The target is a polymerase nucleotidyl transferase domain-containing protein from Planctomycetia.

Target sequence: MLPQFDENGYLPPGIHRCEVDEIVKRFGTGSPEREVETQELLDFIEWARRAGIRRLVINGSFATGKAAPNDVDIVVLPGADYPRGENACTEEESRWPFLQIVVAVDDDDLQTWALEDFGTDRTQLKKGVVEVSL

Starting nanobody (VHH) sequence: QVQLQESGGGLVQAGGSLRLSCAASGSIDDRSSVGWYRQAPGKQREFVAISGRHGTLYAGSVKGRFTISRDNAKNTVYLQMNSLEPEDTAVYYCNVLYRFAQYWGQGTQVTVSA

Backbone model:
Amino acid sequence: MLPQFDENGYLPPGIHRCEVDEIVKRFGTGSPEREVETQELLDFIEWARRAGIRRLVINGSFATGKAAPNDVDIVVLPGADYPRGENACTEEESRWPFLQIVVAVDDDDLQTWALEDFGTDRTQLKKGVVEVSL
Amino acid sequence: QVQLQESGGGLVQAGGSLRLSCAASGSIDDRSSVGWYRQAPGKQREFVAISGRHGTLYAGSVKGRFTISRDNAKNTVYLQMNSLEPEDTAVYYCNVLYRFAQYWGQGTQVTVSA
Repeated sequence: MLPQFDENGYLPPGIHRCEVDEIVKRFGTGSPEREVETQELLDFIEWARRAGIRRLVINGSFATGKAAPNDVDIVVLPGADYPRGENACTEEESRWPFLQIVVAVDDDDLQTWALEDFGTDRTQLKKGVVEVSL
Repeated sequence: QVQLQESGGGLVQAGGSLRLSCAASGSIDDRSSVGWYRQAPGKQREFVAISGRHGTLYAGSVKGRFTISRDNAKNTVYLQMNSLEPEDTAVYYCNVLYRFAQYWGQGTQVTVSA
């Protein structure tokens, strides 16, 4: 269960694991932007499960109390076949126009994206990110 | 869409070095992963090296001998290959992974003679 937002509209610093249903409840309503972004996010999560993605971390203003974020920032850790397997992580660039997707090369890369690149705002305040149970 | 062109291949004696370059047609997004793959005649294409923003992986057969790097100002990816062996002979391909889309170069031939 995701914690409450702080006074800046942020989750507490760290990676907060939850089920996709909780993401939809907390982030999927409140504006047309969030509704469209959540529909794309759900489609991507379904694709990621079939593609064997091991971890999926969500951040950006979508994972905050902001009413109308413009996109969803995501970092994923692919399955064990990456980078050796053909087509395991292949999809058209334009399929998810509202998702800003990063593919991490290993666990350390994902942790750094999630906690340092995604885990701070423009003013260097720390904030939490959300990991979807796959 | 990014277009990639490799260069720097050639014939080299075992123990020698080569530096491959991969020129991109435009800026490589800093969220992209860049990499090198190779394919010897009659074999499947195999992974050589890949670099993300915070991490780098090498195939076991090249670790310690090859170094991947990138120069964002020149939109160029490099593969420094040292201590070359005849089994490194292959066509080398540059790769960019952006949002699960893969972009490939046409390849450059590296031949390592005994």

Every structure and binding outcome described here comes from prediction, and none from measurement.

The first variant carries L57V in the binder's CDR2, where leucine rests against target P83. The edit is predicted to improve binding, and the variant becomes the parent sequence. Valine leaves P83 for V105 and D106 on another target loop. Its shorter, branched side chain may fit there well enough to outweigh a few contacts lost by binder R31 and F100.

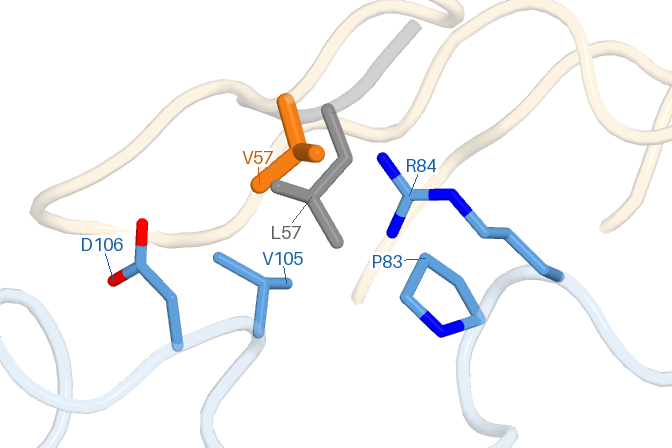
L57V beside target P83, R84, V105 and D106, with the old side chain gray, the new one orange and target residues blue. Only one of the repeated predictions is pictured each time, with dashes for its possible hydrogen bonds; the text follows the consensus of the predictions, so the two can differ.

S33W/G52V/L97Y enlarges a residue in each CDR. In the parent sequence, S33 hydrogen-bonds to the backbone of target V103, G52 grazes target V105 and D109, and L97 lies against target Y82 and V103. Together the edits are predicted to impair binding severely. All three new side chains find contacts: W33 spreads over target Y82 and V103 through V105, V52 meets V105, and Y97 hydrogen-bonds to Y82 and the C89 backbone. However, binder H54 loses target D109, and binder R45 loses its salt bridge to target E86. The added bulk may displace more useful interactions than it creates.

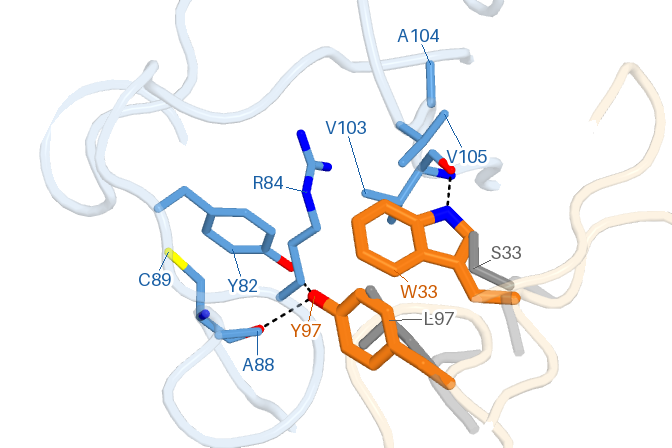
S33W and L97Y with target Y82, C89, V103 and V105.

D30S/R99G/Y103R alters one CDR1 position and two in CDR3. Binder D30 only brushes target W113, whereas R99 hydrogen-bonds to the target backbone at E93, R95, W96 and L99, and Y103 hydrogen-bonds to E93. Predicted binding is greatly impaired. Glycine has no side chain to maintain the arginine's network, R103 finds no lasting partner, and binder F100 loses its backbone pairing with target E91. A loosened CDR3 is the likely cause, though the edits are not separated.

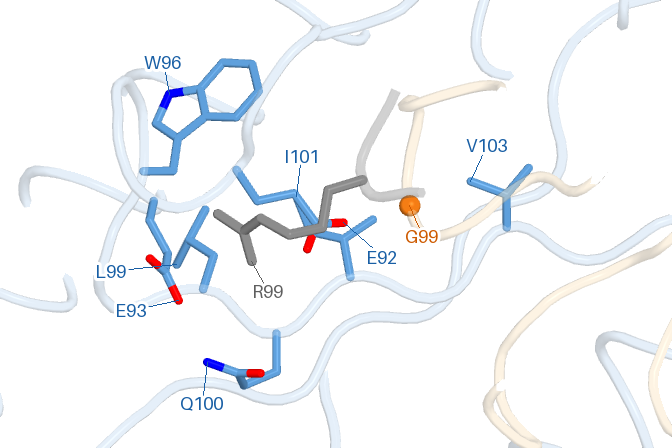
R99G with target E93, W96, L99 and I101.

Y98R/R99Y/F100L rewrites three consecutive CDR3 residues. Y98 leans on target E93, R99 holds the target backbone, and F100 occupies a hydrophobic pocket formed by target F44, W47, I53, V76, I101 and V103. Binding is predicted to be essentially unchanged, and the parent sequence stays. R98 forms a salt bridge with E93, while Y99 packs against and hydrogen-bonds to target Q100. L100 retains F44, W47, I101 and the backbone pairing with target E91. Leucine plausibly preserves the pocket's nonpolar filling, and the new polar contacts may offset the loss of R99.

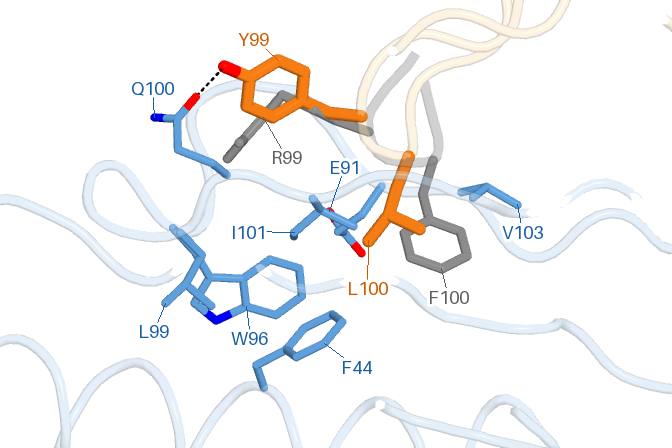
F100L and R99Y with target F44, E91, W96, Q100 and I101.

In H54L/L97V/Q102Y, the first edit replaces a CDR2 histidine that sits along a target helix at D109, T112, W113 and D117, with hydrogen bonds to both aspartates. In CDR3, L97 touches target Y82 and V103, and Q102 touches target T90. The combination is predicted to impair binding sharply. No reliable arrangement of the complex emerges, so new contacts cannot be assigned. Leucine cannot reproduce the histidine's side-chain bond to D117, which is one possible cause.

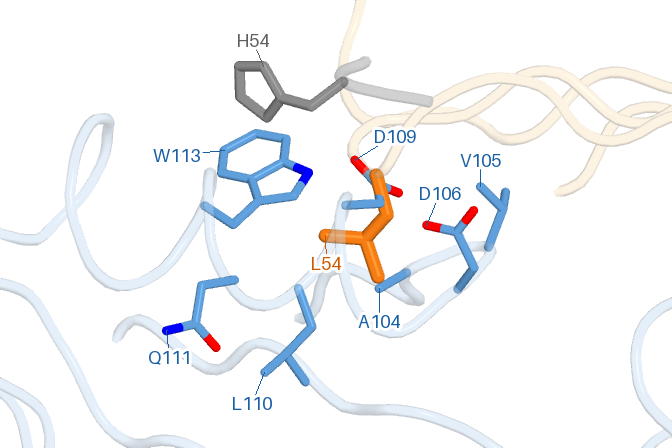
H54L laid onto the parent's pose, with target V105, D106, D109 and W113.

G55F places an aromatic ring at a CDR2 position where glycine makes only glancing contact with target V105 and D109. This edit alone is predicted to impair binding severely. The binder's placement becomes uncertain, leaving no contacts to interpret. There may be too little room for the ring, or the loop may need a conformation that phenylalanine disfavors.

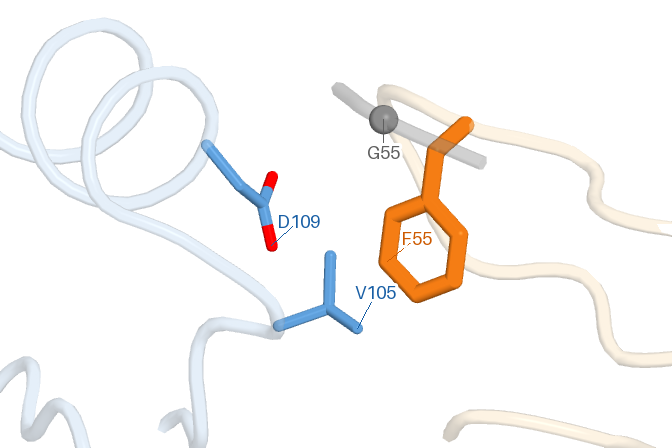
G55F with target V105 and D109.

R99N shortens the CDR3 side chain that bonds to the backbone of target E93, R95, W96 and L99. A large impairment of binding is predicted. Asparagine bonds instead to the backbone of target I101. Binder Y98 loses target E93, and binder F100 exchanges target I53 for C89. Arginine's length and multiple hydrogen-bond donors probably let it gather backbone carbonyls that a short amide cannot span. The earlier tyrosine variant suggests that another large residue can serve, at least when its neighbors also change.

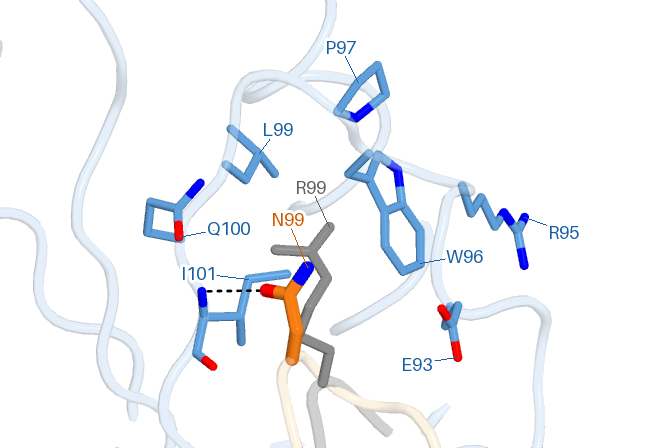
R99N with target E93, R95, W96, L99 and I101.

I50V/R53K/F100K edits both CDR2 and CDR3. Binder I50 contacts target P83 and V105, R53 lies against target W113 and forms a salt bridge with D117, and F100 fills the hydrophobic pocket. These edits are predicted to impair binding. V50 and K53 keep their predecessors' contacts. K100 gives up target F44, W47, I53, V76 and V103, lying instead along E91, E93, W96 and I101, and binder R99 loses its bond to E93. Suspicion falls on F100K, since burying a charge among nonpolar residues is costly.

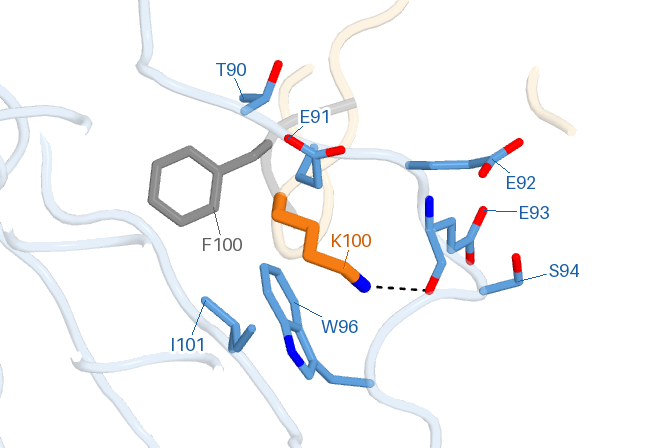
F100K with target T90, E91, E93, W96 and I101.

R53H changes only the CDR2 arginine that engages target W113 and D117. The prediction is impaired binding. Histidine still meets W113 but no longer reaches D117. Because it is shorter and mostly uncharged at neutral pH, the missing salt bridge is the likely explanation.

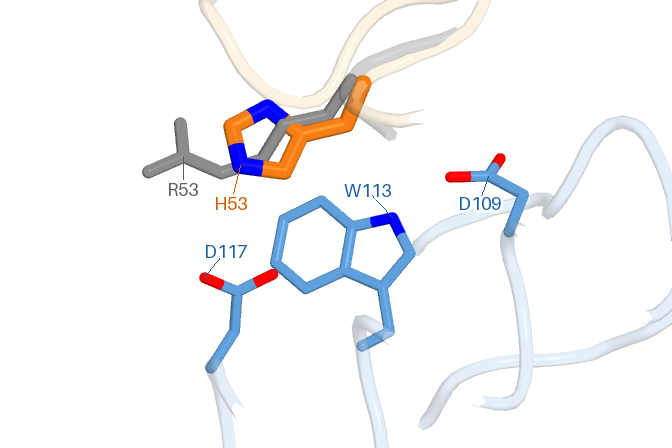
R53H with target D109, W113 and D117.

D29S/R31K/G55S combines two CDR1 edits with one in CDR2. Binder D29 has no persistent target contact, R31 hydrogen-bonds to target Q100 and touches V102, and G55 skims target V105 and D109. Binding is predicted to improve, and all three edits join L57V in the parent sequence. S29 remains unengaged and K31 keeps only V102, while S55 hydrogen-bonds to target D106 and nestles against D109. Binder R53 packs less against target D117 but keeps its salt bridge. S55 offers the most visible explanation, as a small hydroxyl-bearing residue suits this acidic site, although its contribution is not isolated.

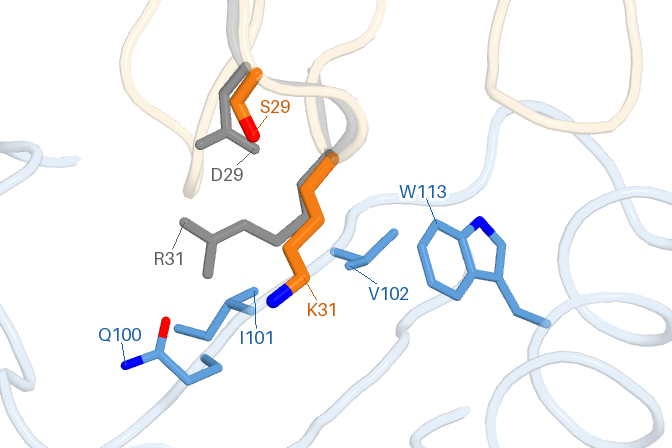
R31K and D29S with target Q100, I101, V102 and W113.

R53S/Q102I/Y103K replaces the arginine paired with target D117, together with two CDR3 residues: Q102, which touches target T90, and Y103, which hydrogen-bonds to target E93. The set is predicted to impair binding. S53 retains only target W113, I102 still meets T90, and K103 has no stable partner. Binder S55 gains a bond to the backbone of target D109, apparently too little to repay the lost interactions with D117 and E93.

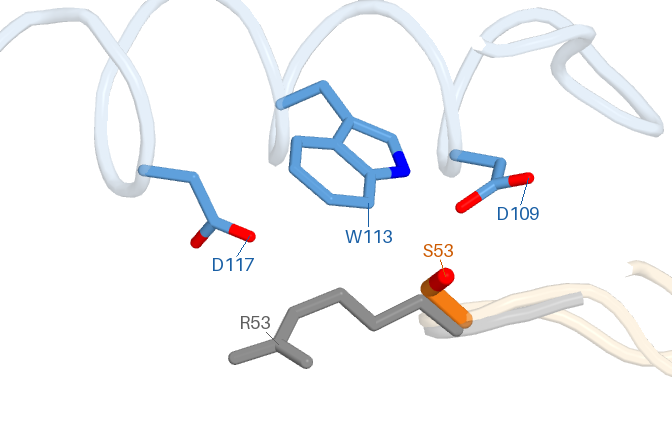
R53S with target D109, W113 and D117.

R53V/A59G/F100N again alters the arginine at target W113 and D117, along with CDR2 residue A59, which has no consistent contact, and the pocket residue F100. Here predicted binding is strongly impaired. V53 touches W113 without a salt bridge, and G59 stays unengaged. N100 preserves the backbone pairing with target E91 and touches W96 and I101, but loses most of the pocket, including F44 and W47. Backbone pairing seems insufficient when both the hydrophobic filling and the charge pair are gone.

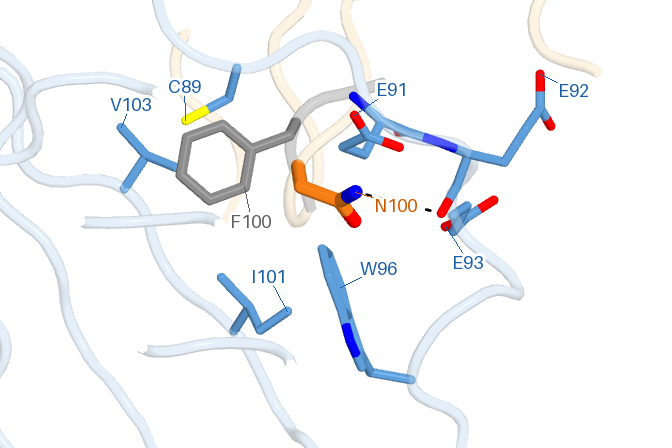
F100N with target C89, E91, W96, I101 and V103.

S55N/Y98N/F100Y changes three contacting residues. Binder S55 bonds to target D106, Y98 rests on target E93, and F100 sits in the pocket. The edits are predicted to impair binding greatly, and the modelled complex is too uncertain for contacts to explain why. Tyrosine's hydroxyl may be unwelcome in the pocket, N55 may crowd its site, or the ring at position 98 may be missed.

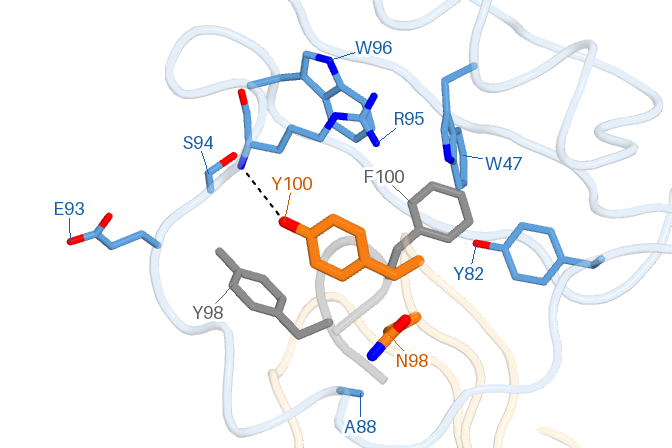
F100Y and Y98N with target W47, Y82, E93 and W96.

S51G/L97E/A101V edits CDR2 residue S51, in faint contact with target V105, and two CDR3 residues. L97 lies against target Y82 and V103, while A101 lightly meets target E91 and E93. This variant is predicted to improve binding and becomes the parent sequence. G51 remains peripheral, E97 both packs against and hydrogen-bonds to Y82, and V101 settles on E91. The binder also shifts on the target. Its framework Y37 gains a bond to the backbone of target G85, and its R99 one to the backbone of S94, while its F47 and I50 leave target P83. The gain may come from this reseating as a whole, since Y97 also bonded to Y82 in a variant that fared poorly.

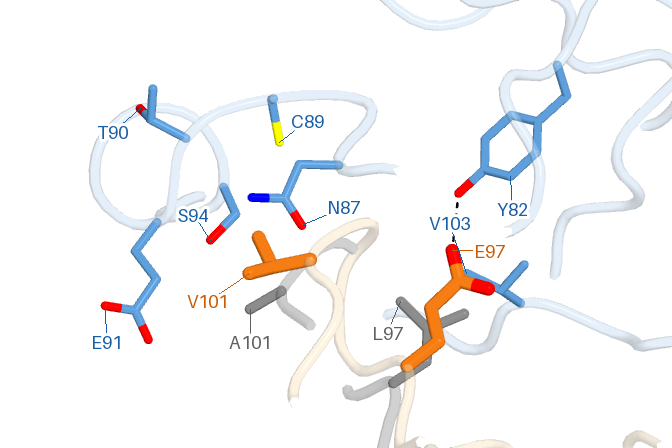
L97E and A101V with target Y82, T90, E91 and V103.

G51I puts a branched hydrophobic side chain on the new CDR2 glycine, which scarcely reaches target V105. Predicted binding stays about level, and the edit is not kept. Isoleucine makes the same marginal contact, suggesting that this side chain contributes little to recognition.

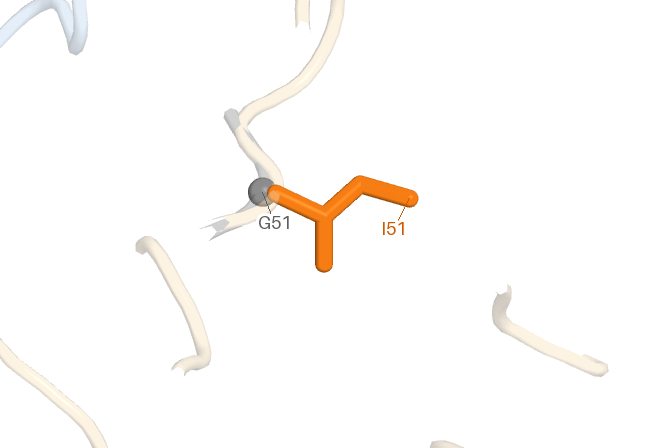
G51I, with no target residue near enough to be drawn.

The best design is D29S/R31K/S51G/G55S/L57V/L97E/A101V, which is predicted to bind far better than the starting nanobody.

Final sequence: QVQLQESGGGLVQAGGSLRLSCAASGSISDKSSVGWYRQAPGKQREFVAIGGRHSTVYAGSVKGRFTISRDNAKNTVYLQMNSLEPEDTAVYYCNVEYRFVQYWGQGTQVTVSA

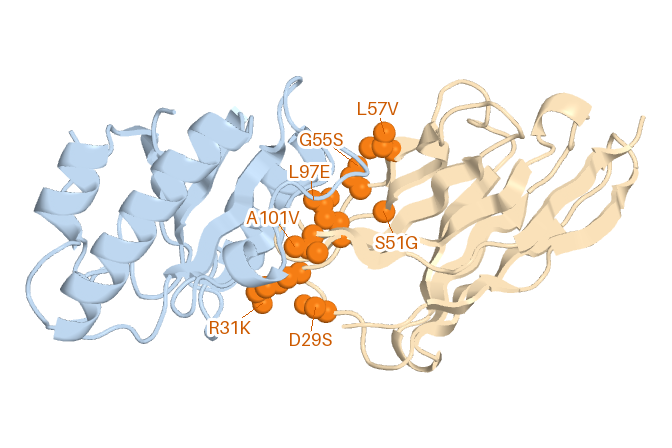
The final complex, with the target pale blue, the binder pale orange and side chains that differ from the start as orange spheres.

The predictions favor a binder that holds this target mainly through CDR3 and CDR2. In CDR3, position 100 needs a nonpolar side chain for the pocket around target F44, W47 and I101: phenylalanine, or possibly leucine. Position 99 favors a long side chain, with arginine reaching the target backbone around W96. E97 and V101, adopted together with G51, add contacts with target Y82 and E91, and Y103 supplies a hydrogen bond to a nearby target glutamate.

In CDR2, the predictions favor a long, positive side chain at 53 to pair with target D117, histidine at 54 along the same helix, a small residue such as serine at 55 near target D106, and valine at 57 against target V105. Single edits argue against a bulky ring at 55, a short side chain at 99 and loss of the salt bridge at 53. Combined edits suggest, less directly, avoiding polar or charged groups at 100 and simultaneous enlargement of positions 33, 52 and 97.